A binder for this site on an alphaproteobacterial flavodoxin-like domain-containing protein has to cover nonpolar side chains that lie among charged and polar ones, across a surface built largely of helices and loops. Burying the nonpolar groups is favorable, but a polar group stripped of its water needs a new partner.

The target sequence is: MPSLPFSRRLMLAALTLLPLASRTKAQDSTAAPDLSGRVLVVLYTRSHNSRIPAELVRRRTGGDLFEIRTRDPYPIDYFETVEQVTREREVGYRPPLDGEVADIAGYDTIVLAFPIWGGSLPPPVRSFLDAHDLGGKRLVPMICHGGYGPGEAMALLRAAAPEVEVTAPFVMEGEQERRVVNRVDDWLGG

The starting design, an 85-residue minibinder with three helices, is: MVEKFRKLLKEVTKQINEAIARIVEVRKNGGDIKLFDEAMDRLMELNRIKARYRRQIMAYLAEQAAKGDKEAKALYDKFAAWDLV

Predicted structure:
Amino acid sequence: MPSLPFSRRLMLAALTLLPLASRTKAQDSTAAPDLSGRVLVVLYTRSHNSRIPAELVRRRTGGDLFEIRTRDPYPIDYFETVEQVTREREVGYRPPLDGEVADIAGYDTIVLAFPIWGGSLPPPVRSFLDAHDLGGKRLVPMICHGGYGPGEAMALLRAAAPEVEVTAPFVMEGEQERRVVNRVDDWLGG
Amino acid sequence: MVEKFRKLLKEVTKQINEAIARIVEVRKNGGDIKLFDEAMDRLMELNRIKARYRRQIMAYLAEQAAKGDKEAKALYDKFAAWDLV
């Protein structure tokens, strides 16, 4: 029965390749996304960094745009917002949304544009994922961060939407302004 | 000092909201590319200013915490973990 050692080595090789591939794709946004079918751009932003790339993708694809808004808006004051979001995360609170996508079933591709908050998904993005069945769709993340990378966002997206094809993300640092236009154009195949 | 930066952040956020409203208005009125690009450039400029103010207050809090200011340390630790963008 010498095939057993070969089967175990093949499994080990597959496991070692997976972390390398994940690390490479997470650091590189050069792969063109599959934006086939009917596209919905879902945007959450408070600080505006995620709006720019989301609006560019909507214009380029001719898709629809849905902006996630909470029923009770976060404060304008930065420090008050940090205090509120910290508490919400500690207790797993899902803020109620002001509206839902009426015909989510009609979309093939969801482009989800959002910032990183505390190394994780903003609570309103979690509320959106809880409220919508994305099964069978392609989910294309566009992640803006303040310098610490995408954190646990990809793992959380895959866990929250296990029957969804979650693609490699577009990742940017939120303080890059004019270069983001070129990066989005390059990402979409120019 | 903290209150000065809180006021500056609040004021620039108000201007950012106005710039966003302009982007929406241009899109609704035919989406003129030049007007859209101008509104987006304004938003990008304001975002850069807001990011600078945020970094300045964080640097100030770090400096005061290093001098033993316990309130500054608590604020710095809380806000450093979040890095709101």

All structures and binding outcomes here are computed predictions, and none is measured. Each round makes one or more swaps in the parent sequence, the best binder so far, and is compared with it.

The first round swaps M to K at position 44, in helix 2, and predicted binding is weaker. The methionine rests against target I52 and E177, whereas the lysine variant cannot be placed reliably on the target. The likely cost is a charge where I52 needs nonpolar cover, so M44 stays.

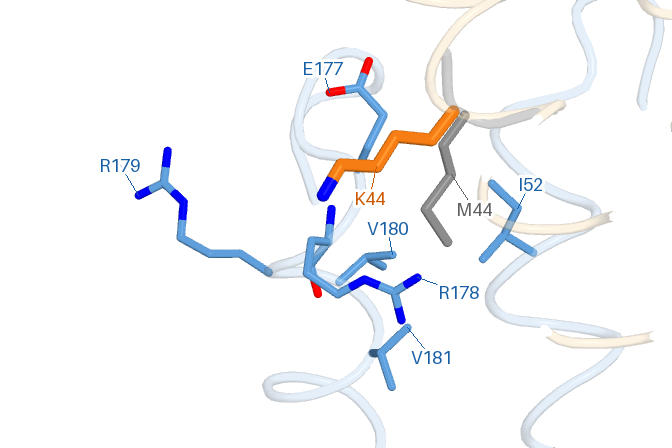
M to K at position 44, overlaid on the parent's pose, with the old side chain gray, the new one orange and target residues, including I52 and E177, blue. Throughout, dashed lines are the polar contacts of just the one model drawn; some don't hold up in repeat predictions, and the text doesn't count them.

Swapping V to S at position 85, the binder's C-terminus, leaves predicted binding about unchanged. Valine touches target P115, C144 and H145. Serine gives these up, keeps backbone hydrogen bonding to target S47 and adds a hydrogen bond to target N49. Polar contact seems to offset the lost packing, and the parent keeps valine.

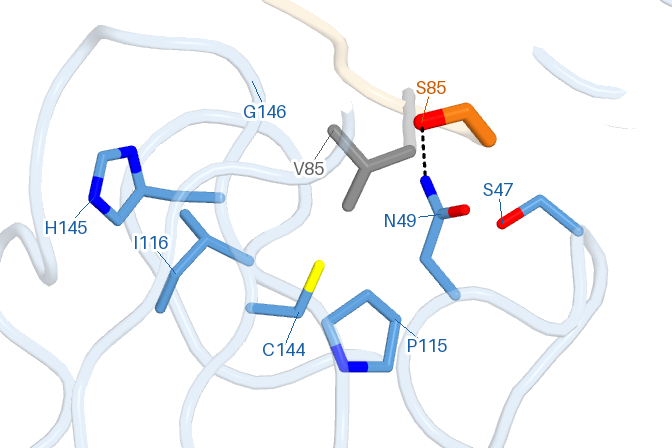
V to S at position 85, with target S47, N49, P115, C144 and H145.

With K to V at position 10, in helix 1, the predicted effect is neutral. Lysine only grazes target I76, while valine lies against both I76 and D77. The closer contact brings no evident benefit, and the swap is not kept.

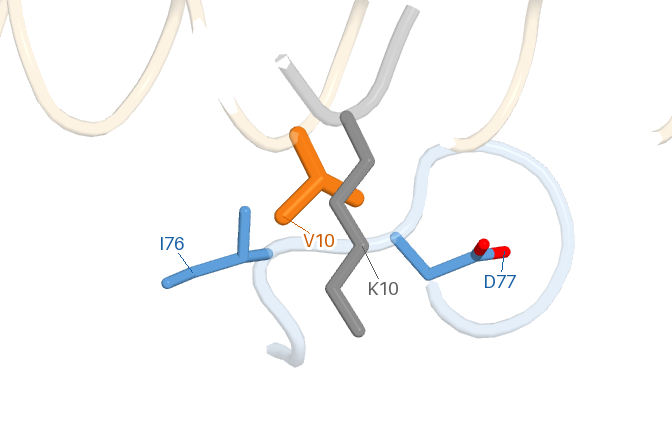
K to V at position 10, beside target I76 and D77.

Round four combines R to E at position 6, L to P at position 43 and R to P at position 55, and computed binding goes down. In the parent, R6 forms salt bridges with target D77 and E80, L43 covers target H48 and I52, and R55 pairs with target E175. The variant has no dependable bound structure and is dropped. Charge repulsion at position 6 and prolines disrupting helix 2 are plausible causes, but they cannot be separated.

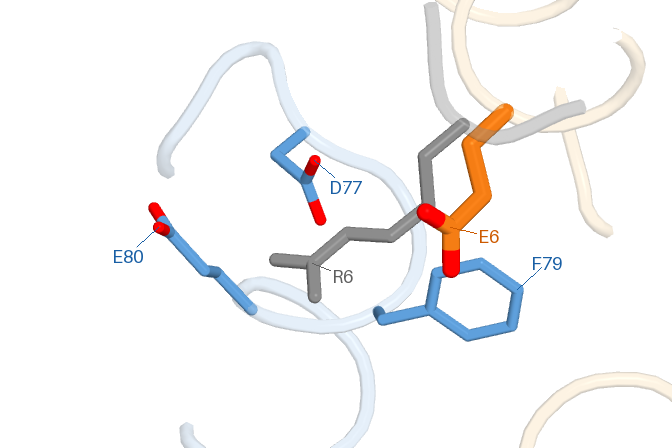
R to E at position 6, overlaid on the parent's pose, with target D77, F79 and E80.

Predicted binding holds steady after R to K at position 48, in helix 2. Arginine makes a salt bridge with target E177, while lysine finds no lasting partner, which suggests that this bridge contributes little. The parent retains arginine.

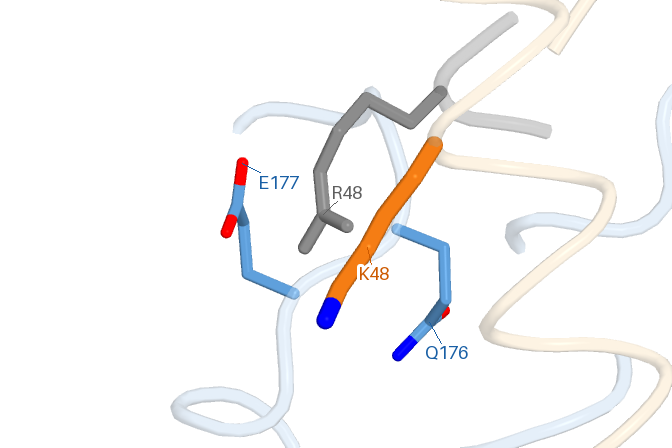
R to K at position 48, near target Q176 and E177.

Round six swaps W to M at position 82, in the binder's C-terminal loop, for a large predicted gain. Methionine preserves the contacts with target V82, V85 and T86 and the backbone hydrogen bond with target G118. It loses tryptophan's contacts with target R89 and W117 and its hydrogen bond to T86. These losses do not explain the gain, though a slimmer, flexible side chain may seat the loop more easily. This variant becomes the parent sequence.

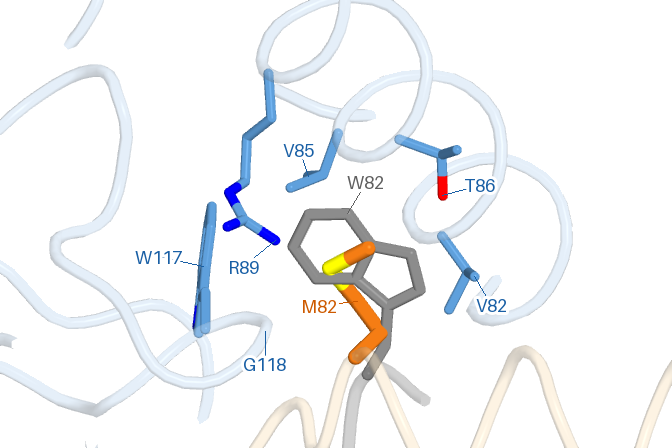
W to M at position 82, among target V82, V85, T86, R89, W117 and G118.

Together, R to L at position 6, M to I at position 40 and N to S at position 47 make predicted binding much weaker. The parent's R6 pairs with target D77, its M40 lies against target I52 and E55, and its N47 hydrogen-bonds to target N49 and the backbone of H48. No trustworthy placement emerges for the variant, which is set aside. The lost charge, the branched isoleucine and the shorter reach of serine could each contribute.

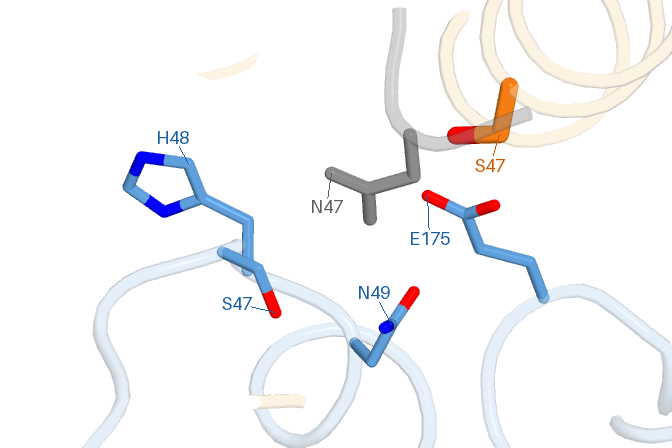
N to S at position 47, with target S47, H48, N49 and E175.

A single swap of M to Y at position 40, in helix 2, gives a predicted loss. Tyrosine still meets target I52 but no longer E55, and distant binder contacts with target D77, Y78 and F79 lapse. The rigid ring may shift the whole binder, and methionine remains.

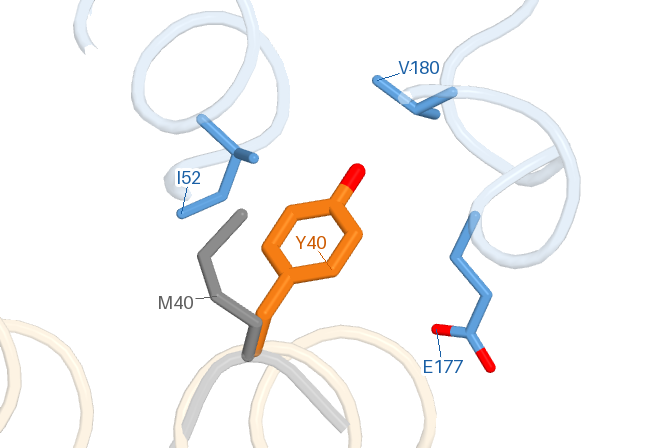
M to Y at position 40, with the parent overlaid on the new pose, near target I52, E177 and V180.

For V to W at position 2, at the start of helix 1, the predicted effect is negative. Either residue touches target F79, but with tryptophan, binder R6 loses packing against target D77, and binder L9 and F79 lose target Y78. The added bulk appears to unsettle its neighbors, so valine is retained.

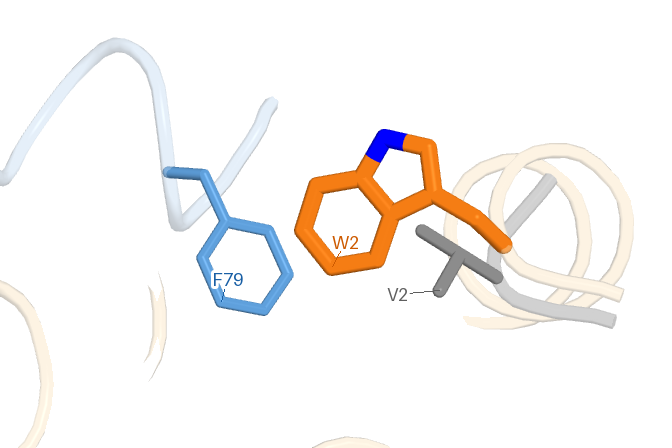
V to W at position 2, with the parent overlaid on the new pose, beside target F79.

Round ten swaps K to W at position 50, in helix 2, and computed binding goes up. Lysine sits near the like charge of target R46, whereas tryptophan leans against target Y78. Relief of repulsion and the new aromatic contact may both help. W50 joins the parent sequence.

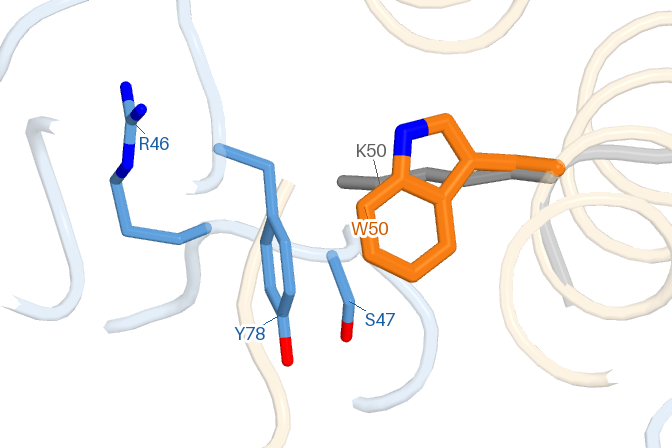
K to W at position 50, with target R46, S47 and Y78.

After I to A at position 20, in helix 1, predicted binding is stronger. Alanine still reaches target H48 and R51. Binder N17 gains a hydrogen bond to target H48, binder I23 meets target R51, and binder R27 meets target L65. In exchange, binder D37 loses a salt bridge with target R59, and binder N47 its bond to the target H48 backbone. The smaller side chain probably lets helix 1 settle closer, and it is carried forward.

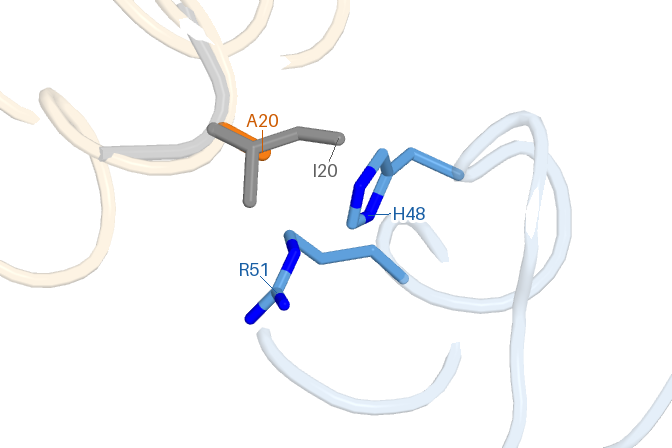
I to A at position 20, with the parent overlaid on the new pose, beside target H48 and R51.

Swapping K to F at position 34, in helix 2, makes little difference to predicted binding. Neither side chain engages the target consistently, and changes elsewhere, including a salt bridge from binder D41 to target R178, bring no net advantage. Lysine stays.

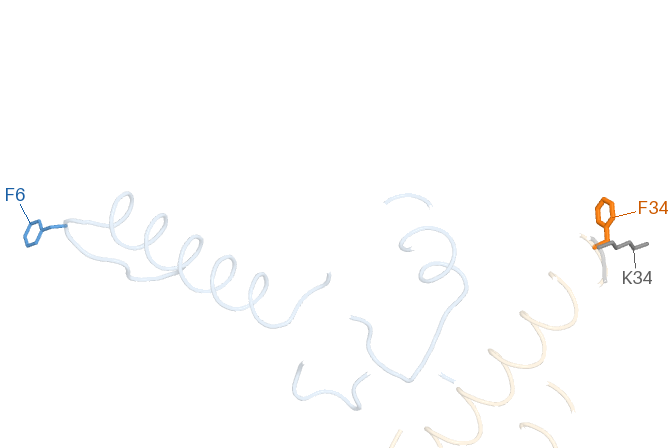
K to F at position 34, with target F6.

Round thirteen makes the swaps R to K at position 55, I to L at position 57 and D to R at position 83, and predicted binding is improved. In helix 2, K55 gives up the salt bridge with target E175, while L57 touches target F79 as isoleucine does. In the loop, R83 keeps aspartate's contact with target Y148, loses its hydrogen bond to target G146 and takes over from binder M82 the backbone bond with target G118. A better-seated loop is one possible reason, but no swap is tested alone. All three enter the parent sequence.

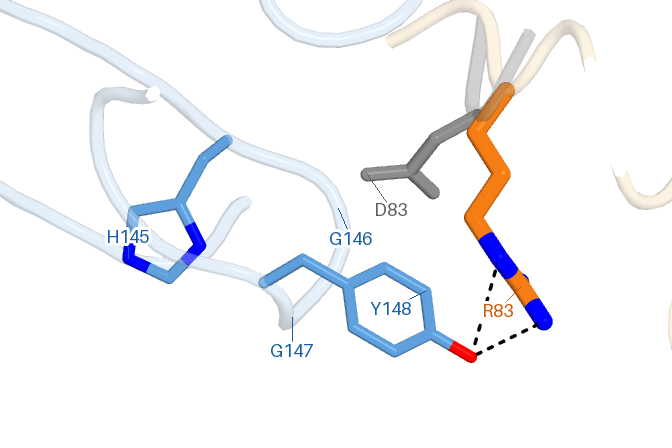
D to R at position 83, with target H145, G146, G147 and Y148.

With N to Y at position 17, in helix 1, computed binding stays about level. In the current parent, asparagine only brushes target R46, H48 and I76, while tyrosine makes fuller contact with H48 and I76. The contacts do not show why this fails to help, and the swap is not adopted.

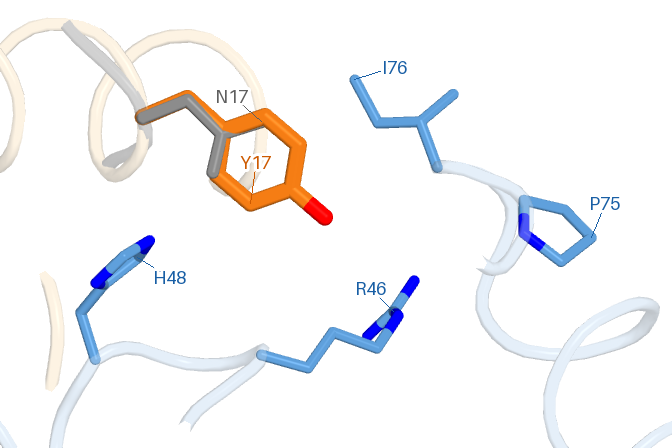
N to Y at position 17, near target R46, H48, P75 and I76.

The swap of K to F at position 10 leaves predicted binding essentially unchanged. Lysine now forms a salt bridge with target D77, and phenylalanine trades it for contact across I76 and D77. Together with the valine result, this suggests a tolerant position, and lysine is kept.

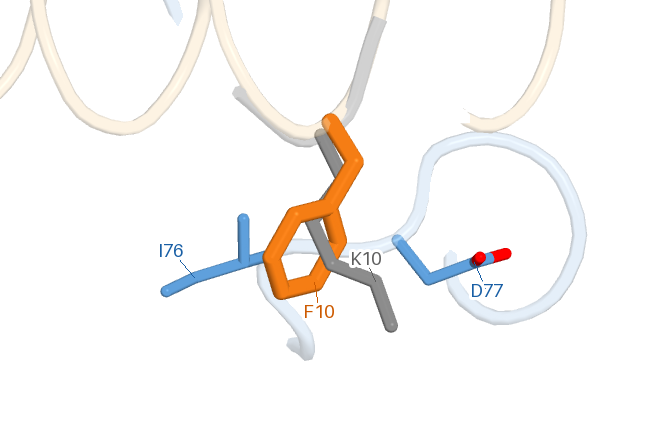
K to F at position 10, beside target I76 and D77.

The best design overall is that of round thirteen, with far stronger predicted binding than the start. It carries A20, W50, K55, L57, M82 and R83, and its sequence is: MVEKFRKLLKEVTKQINEAAARIVEVRKNGGDIKLFDEAMDRLMELNRIWARYRKQLMAYLAEQAAKGDKEAKALYDKFAAMRLV

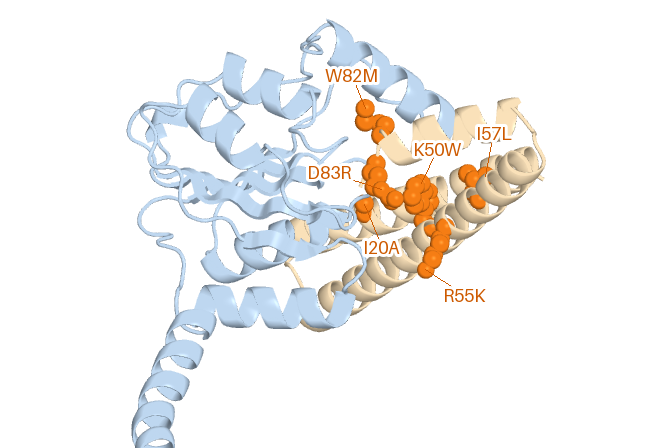
The whole final complex, with the target pale blue, the binder pale orange and side chains that differ from the start as orange spheres.

The predictions favor a binder that gives this target nonpolar cover in two regions. Around target I52, binder M40, L43 and M44 supply aliphatic side chains, with methionine preferred to tyrosine at position 40 and to lysine at 44. Nearby, a small residue at binder position 20 suits target H48 and R51. Around target Y78 and F79, the favored binder has an aromatic residue at position 50, a compact one at 2, and further nonpolar contact from its own L9, L57 and F79.

In the C-terminal loop, the predictions prefer flexible methionine to tryptophan at position 82, alongside nonpolar L84 and backbone hydrogen bonds to target G118 and S47. Salt bridges from binder R6, R27 and K78 to target D77, E55 and E83, respectively, persist in the best model, although their separate worth is untested. Binder positions 10, 17, 34, 48 and 85 tolerate the alternatives tried. The predictions argue against large rings at positions 2, 40 and 82, against lysine beside target I52 or R46 and, less certainly, against prolines in helix 2 or an acidic residue facing target D77.